Edits to a minibinder against a Pseudodesulfovibrio STAS/SEC14 domain-containing protein

The target is a STAS/SEC14 domain-containing protein from Pseudodesulfovibrio.

Target sequence: MAIKYEIIQEDGYIRIVTTGVLKSIDDLIQYGTLMYDQAIAAGIPRILLDEENMEDAAEASTIYRWCEHEVVAMTAAAGIRIAGICTAENFECNKVFETMLQNRSYNFKVFQNEQEAVAWLKS

Starting binder sequence: TFEIRFPADKPPSGTLAARLFRVLPRARLTFENDSAGPRLRIRPPGDRAQAEAVRRRLAEADLSGDPDEAIDRALREFQ

In silico complex, binder last:
Amino acid sequence: MAIKYEIIQEDGYIRIVTTGVLKSIDDLIQYGTLMYDQAIAAGIPRILLDEENMEDAAEASTIYRWCEHEVVAMTAAAGIRIAGICTAENFECNKVFETMLQNRSYNFKVFQNEQEAVAWLKS
Amino acid sequence: TFEIRFPADKPPSGTLAARLFRVLPRARLTFENDSAGPRLRIRPPGDRAQAEAVRRRLAEADLSGDPDEAIDRALREFQ
């Protein structure tokens, strides 16, 4: 299943709705690069990721390798804030990813509903 | 709704998305890479005249070299 990004520019943040299967390190790098490039070029350092319909098939070792990639460091240095929306089923796994990324100053936080995520992005 | 095909090794970028939103701020963009290759789909909001003009200009762009530069050049008149 090909990965698909639907992108909408909201008032003060970028919305990305992701569907399909995210599995390889290349998928993760492409995803992170899309976010970084758009935030910088648009001058909008706030991103809402709606991942409720995305299949996260990446293994933990792949996620760890992605956290070490230069795009993560660049995103952190640019002060980009990222809120993820996930299902209740995926929430605990995503809280682990949140901690891994925050340990690298990557400002990512996961939520189970959009209203909380948007409030945090705009705080 | 219209779409643009990109060379297999030069998919559309987040920079391109940002540039398109400057011209069509309420559009919805879809980035997809399927068996036919990378593509960008643009769903414009209510301004049909501007969306059609943008579509025509983008259809003329030569994406074989640097797609970001080609599209930036094509969109300059809408600034």
């Amino acid at each position: 299943m090909a990965i698909k990004y639907e992108i909408i520019q909201e008032d003060g943040y970028i919305r990305i709705v992701t569907t399909g299967v995210l599995k390889s390190i290349d998928d993760l790098i492409q995803y992170g690069t899309l976010m970084y490039d758009q935030a910088i070029a648009a001058g909008i350092p706030r991103i809402l990721l709606d991942e409720e319909n995305m299949e996260d098939a990446a293994e933990a070792s792949t996620i760890y390798r992605w956290c070490e990639h230069e795009v993560v460091a660049m995103t952190a240095a640019a002060g980009i804030r990222i809120a993820g929306i996930c299902t209740a089923e995926n929430f605990e796994c995503n809280k682990v990813f949140e901690t891994m990324l925050q340990n690298r100053s990557y400002n990512f936080k996961v939520f189970q509903n959009e209203q909380e995520a948007v409030a945090w992005l705009k705080s | 709704t219209f779409e643009i095909r990109f060379p297999a090794d030069k998919p559309p970028s987040g920079t391109l998305a940002a540039r398109l939103f400057r011209v069509l701020p309420r559009a919805r963009l879809t980035f997809e890479n399927d068996s036919a290759g990378p593509r960008l789909r643009i769903r414009p909001p209510g301004d049909r005249a501007q969306a059609e003009a943008v579509r025509r200009r983008l259809a003329e762009a030569d994406l074989s070299g640097d797609p970001d530069e080609a599209i930036d050049r094509a969109l300059r008149e809408f600034q």

The structures here are computed rather than measured, so read every effect on binding as a prediction.

Trial 1 is F21R+R28T. In the starting binder, F21 on helix 1 rests against the target's strand residues I7, I8 and Q9, and R28 on strand 2 leans on the same I8. The variant is predicted to bind far more weakly, and the starting design remains the running best. No reliable bound arrangement emerges. Putting a charge against two isoleucines is a plausible cause, but shortening residue 28 could matter too.

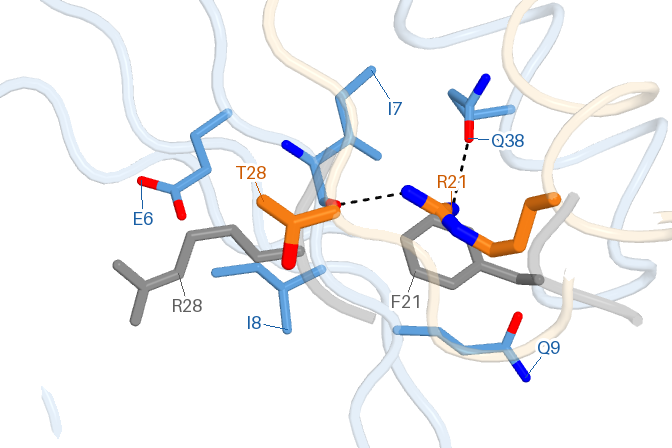
F21R+R28T beside target E6, I7, I8, Q9 and Q38, with old side chains in gray, new ones in orange and target residues in blue. Each close-up shows one of several predicted models, with close polar atoms joined by dashes; a bond that most other predictions lack is treated as absent in the text.

Trial 2 is T30Y, on binder strand 2, where the threonine touches target K4. This design is predicted to bind more tightly and becomes the running best, so Y30 carries forward. The tyrosine lies against target E6 instead. Neighboring strands present their side chains side by side, and a broad ring probably covers more of the target's strand than a short threonine can.

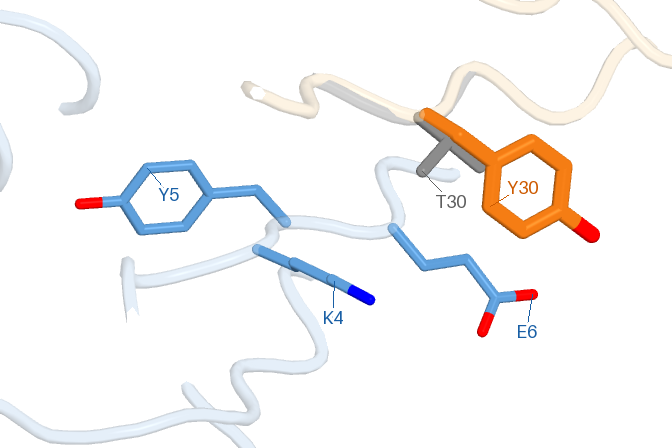
T30Y with target K4, Y5 and E6.

Trial 3 makes the edit E32D further along strand 2, where the glutamate lies against target K4. Predicted binding is much weaker than for the running best. D32 still touches K4, and binder Y30 gains a hydrogen bond to target E6, but binder A17 and F31 lose their contacts with target Q38 and L34, respectively. Aspartate keeps the charge and is one carbon shorter, so reach seems to matter, perhaps because the binder must shift to stay near the lysine.

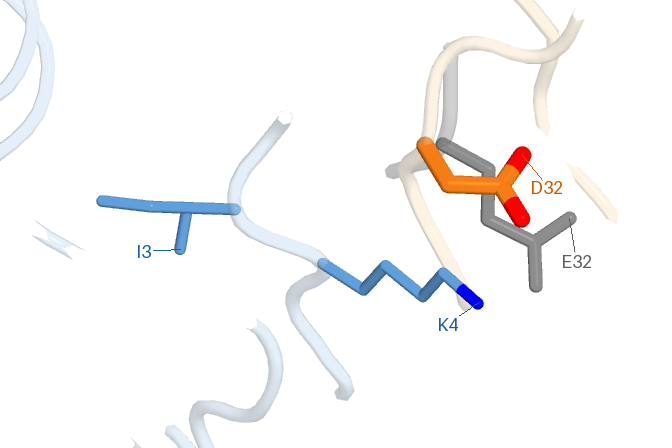
E32D next to target I3 and K4.

Trial 4 combines R28Q+E32H. In the running best, binder R28 forms a salt bridge with target E6 and touches I8, while binder E32 meets target K4. The double variant is predicted to bind far more weakly. Its placement on the target is too uncertain to describe. Both edits remove a charge that complements the target's strand, which may explain the loss, though their shares cannot be separated.

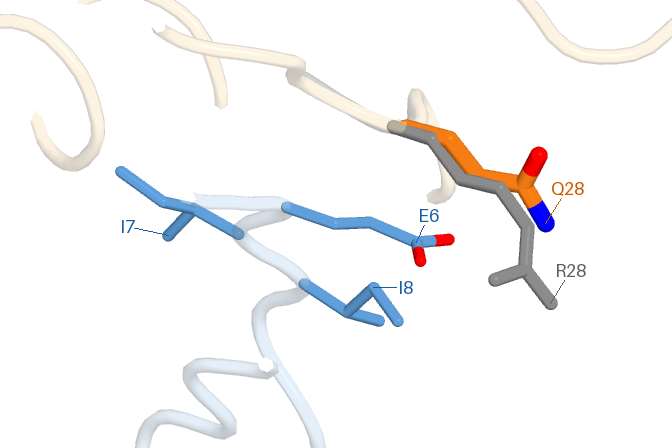
R28Q near target E6, I7 and I8, with the variant laid onto the earlier design's pose.

Trial 5 is A27V, in the binder loop just before strand 2, where the alanine only grazes target I7. With valine, the binder is predicted to bind much more weakly, and it finds no dependable position on the target. There are no contacts to explain this. One possibility is that a branched side chain crowds the loop and disturbs the start of the strand.

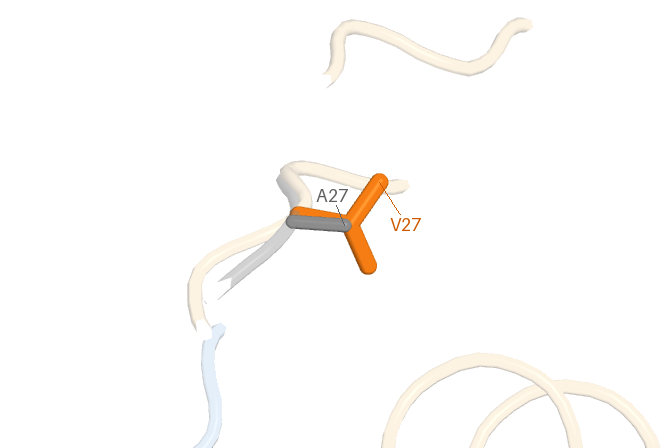
A27V in the binder, with no target residue close enough to draw.

Trial 6 puts G14T into binder helix 1, where the glycine sits at the edge of contact with L34, D37 and Q38 on the target's helix. The result is far weaker predicted binding. T14 presses on target L34 and D37 and hydrogen bonds to D37. Binder A18 gains a backbone hydrogen bond to target Q38, and binder Y30 a hydrogen bond to target E6. However, binder A17 trades target Q38 for I7, and binder F31 loses target L34. The added bulk probably shifts how the helices meet, at a cost the new bonds do not repay.

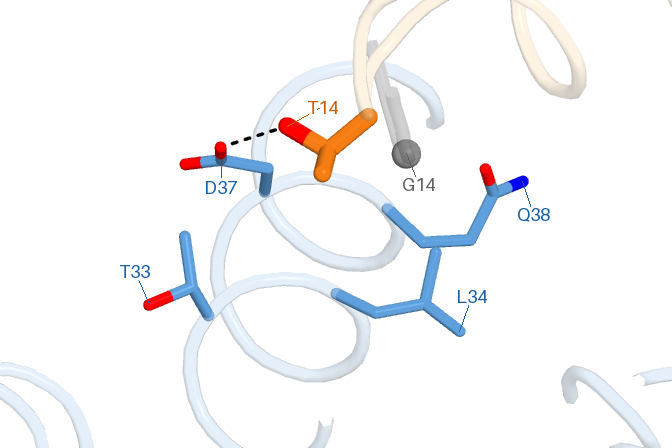
G14T facing target T33, L34, D37 and Q38.

Trial 7 is Y30N, replacing the binder ring that lies on target E6. The variant is predicted to bind more weakly than the running best. N30 still touches E6 and also hydrogen bonds to it. Such a bond has to compete with water, so it may be worth less than the broad surface of a tyrosine.

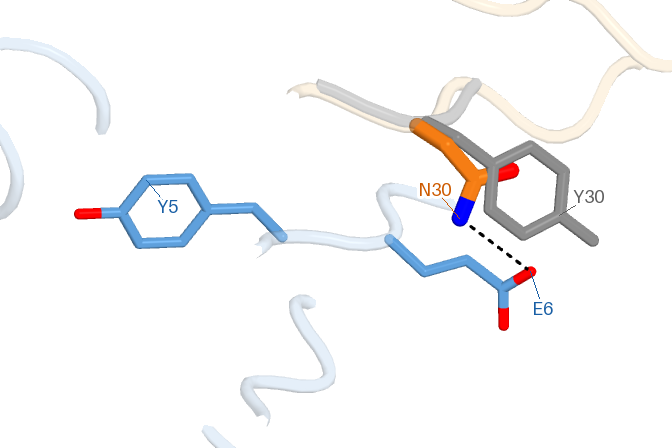
Y30N alongside target Y5 and E6.

Trial 8 is F31Q. Binder F31 pairs its backbone with that of target Y5, and its ring sits among target Y5, I7 and L34. Glutamine here is predicted to bind far more weakly. The backbone hydrogen bond and the contact with Y5 survive, but those with I7 and L34 go. Binder A17 also leaves target Q38, while binder E32 gains a salt bridge with target K4. A polar amide is likely a poor match for this greasy patch between the target's strand and helix.

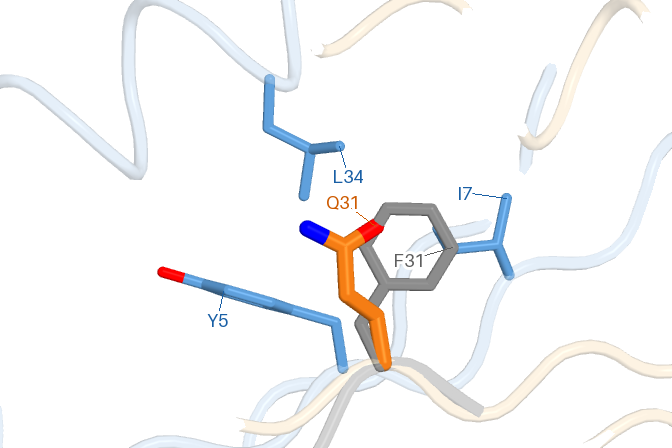
F31Q among target Y5, I7 and L34.

Trial 9 pairs A18G+R28N. Binder A18 nestles against A41 and A42 on the target's helix, and binder R28 engages target E6 and I8. Predicted binding weakens sharply, and the model cannot place the binder with any certainty. Glycine removes a methyl group and tends to loosen helices, while asparagine lacks arginine's charge and reach. Either change could be responsible.

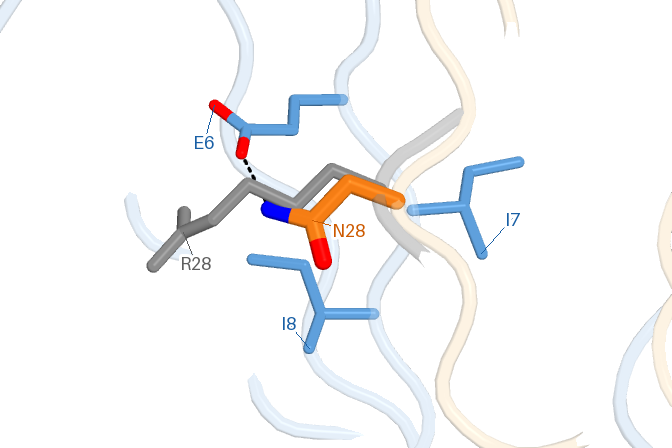
R28N with target E6, I7 and I8.

Trial 10 is Y30R, again exchanging the binder tyrosine that rests on target E6. This version is predicted to bind much more weakly. R30 makes a salt bridge with E6 but no longer lies closely against it. Binder R28 already pairs with that glutamate, so a second positive charge may add little while giving up the ring's coverage.

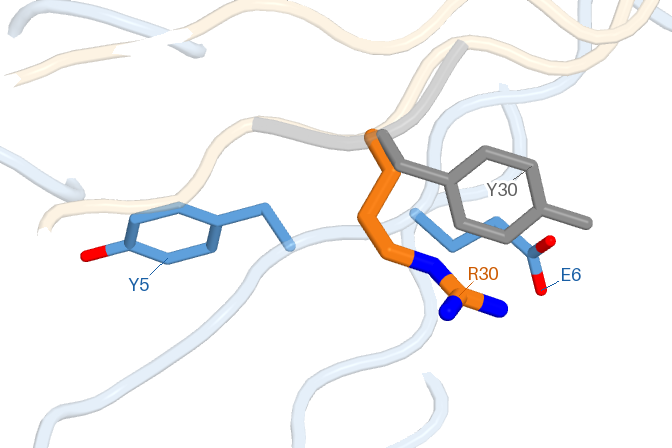
Y30R beside target Y5 and E6.

Trial 11 is L16I+F31I. Binder L16, on helix 1, has no consistent contact with the target, while binder F31 touches target Y5, I7 and L34. The pair is predicted to bind more tightly, and both edits join T30Y in the running best. I16 still makes no regular contact, and I31 keeps all three partners and the backbone hydrogen bond to Y5, so the contacts do not explain the gain. Isoleucine is hydrophobic and favors strands, which may suit position 31, but an indirect effect of I16 is also possible.

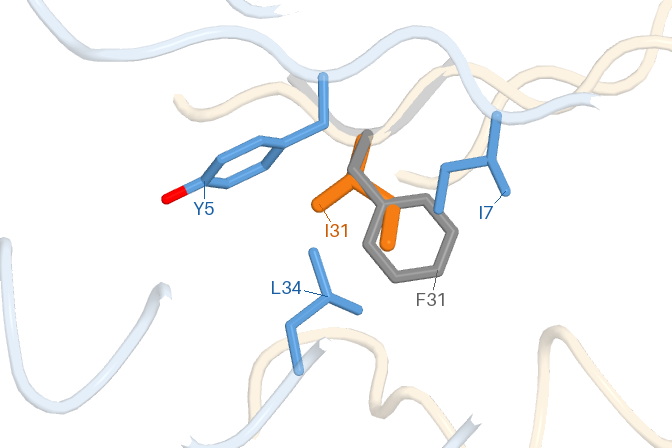
F31I among target Y5, I7 and L34.

Trial 12 tries F21R+I31F. Binder F21 covers target I7, I8 and Q9, and binder I31 sits against target Y5, I7 and L34. The variant is predicted to bind far more weakly than the running best, with no trustworthy bound structure. Earlier designs dock with F31, and trial 1 also contains F21R, so suspicion falls on the arginine, although it is not tested alone.

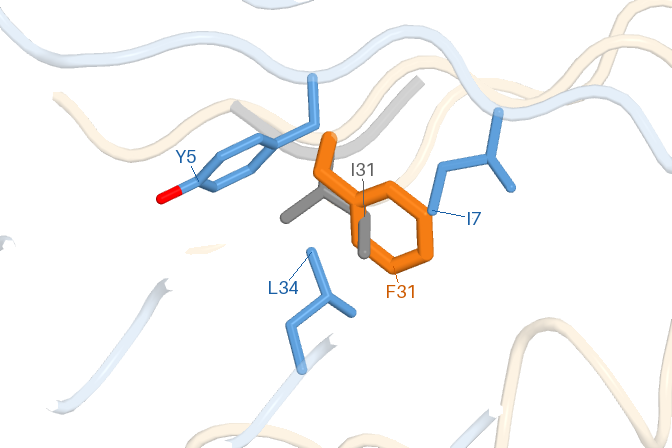
I31F near target Y5, I7 and L34, with the variant superimposed on the earlier design's pose.

Trial 13 is R76A, on binder helix 3, where the arginine has no lasting contact with the target. Predicted binding is essentially unchanged, and the running best keeps R76. The alanine does not engage the target either, so the position is probably too remote for its charge to matter much.

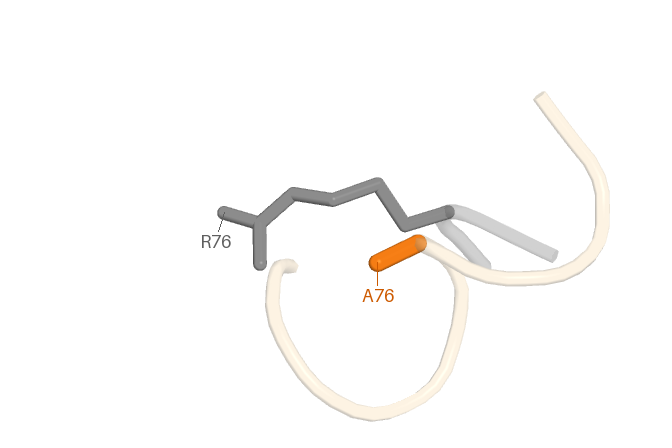
R76A in the binder, with no target residue near enough to show.

Trial 14 makes the edit I4V on binder strand 1, at another residue without a regular target partner. The variant is predicted to bind about as tightly as the running best and is not carried forward. V4 likewise stays out of the interface. Binder I31 loses its contact with target L34, which suggests that this contact alone is not decisive.

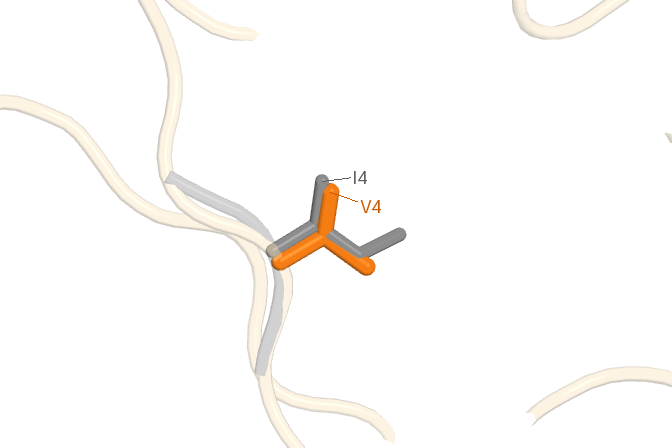
I4V in the binder, with no target residue within drawing range.

Trial 15 is R28Q by itself, replacing the binder arginine that forms a salt bridge with target E6 and lies along I8. The design is predicted to bind far more weakly. Q28 only brushes target E6, I7 and I8, and binder I31 slips away from target L34. Arginine seems to do two jobs, with its charged tip meeting the glutamate and its long stem covering the isoleucine. Losing both could also contribute to the outcomes of trials 1, 4 and 9.

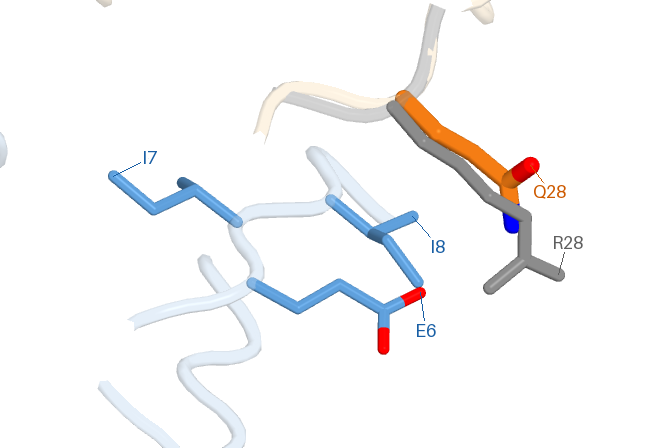
R28Q opposite target E6, I7 and I8.

Trial 16 combines A18G+F21Y on binder helix 1. A18 touches target A41 and A42, and F21 touches target I7, I8 and Q9. Much weaker binding is predicted, and no convincing complex forms in the model. Tyrosine's hydroxyl may be hard to accommodate against a largely nonpolar surface, and glycine may loosen the helix, but this trial cannot tell the two apart.

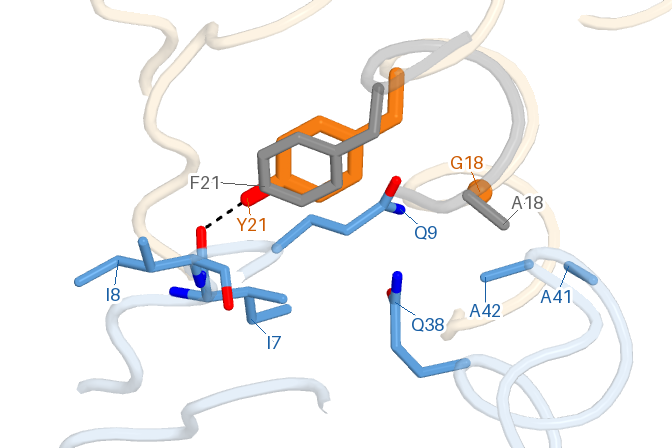
A18G+F21Y with target I7, I8, Q9, Q38, A41 and A42.

Trial 17 is A18G+Y30M, changing the binder alanine against target A41 and A42 and the binder tyrosine against target E6. The variant is predicted to bind more weakly. M30 still lies on E6, but G18 only skims target Q38, A41 and A42. Binder T15, A17 and I31 lose target A41, Q38 and L34, respectively. In exchange, binder G14 and R22 hydrogen bond to the target backbone at Q38 and A42, and binder F21 reaches target I14. Helix 1 appears to resettle, though either edit could cause the loss. The milder drop suggests that R28N and F21Y add to the damage in trials 9 and 16.

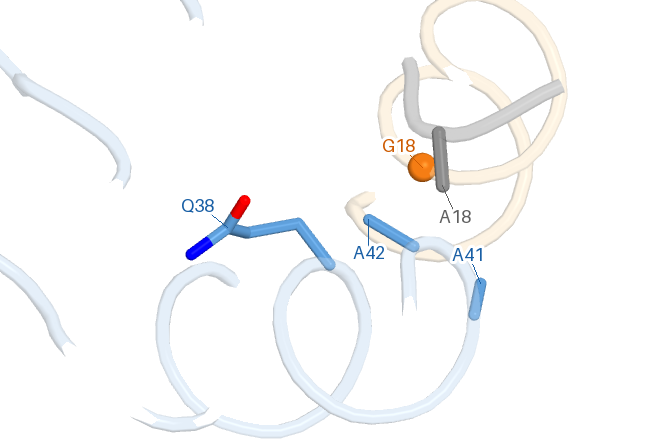
A18G facing target Q38, A41 and A42.

The best design overall comes from trial 11 and carries L16I+T30Y+F31I. It is predicted to bind far more tightly than the starting design, and its interface is modeled with confidence.

Final binder sequence: TFEIRFPADKPPSGTIAARLFRVLPRARLYIENDSAGPRLRIRPPGDRAQAEAVRRRLAEADLSGDPDEAIDRALREFQ

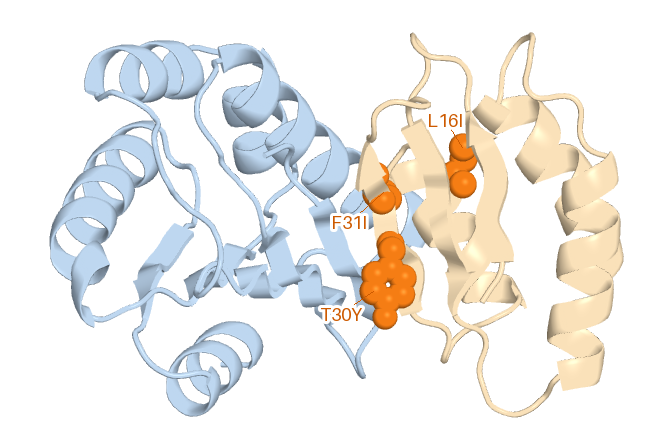
The whole final complex, with the target in pale blue, the binder in pale orange and side chains that differ from the start as orange spheres.

The predictions favor a binder that pairs a strand with the target's strand and lays a helix against the neighboring target helix. Binder L29 and I31 supply the backbone hydrogen bonds, to target I7 and Y5. Along that binder strand, position 28 does best as arginine, reaching target E6 and I8, and position 30 as tyrosine, covering E6. Position 31 needs a hydrophobic side chain for target Y5, I7 and L34, with isoleucine preferred when accompanied by binder I16. Position 32 favors the full length of glutamate beside target K4.

On binder helix 1, the models favor phenylalanine at 21 against target I7, I8 and Q9, and small residues facing the target's helix, notably glycine at 14 and probably alanine at 18. Binder T15, A17 and R22 also touch that helix, but no alternatives are tested.

The predictions argue against adding bulk at binder positions 14 or 27, shortening 28 or 32, or putting a polar side chain at 31 and probably 21. They also warn against trading close packing for an extra hydrogen bond or salt bridge, since several variants gain one and are still predicted to bind more weakly.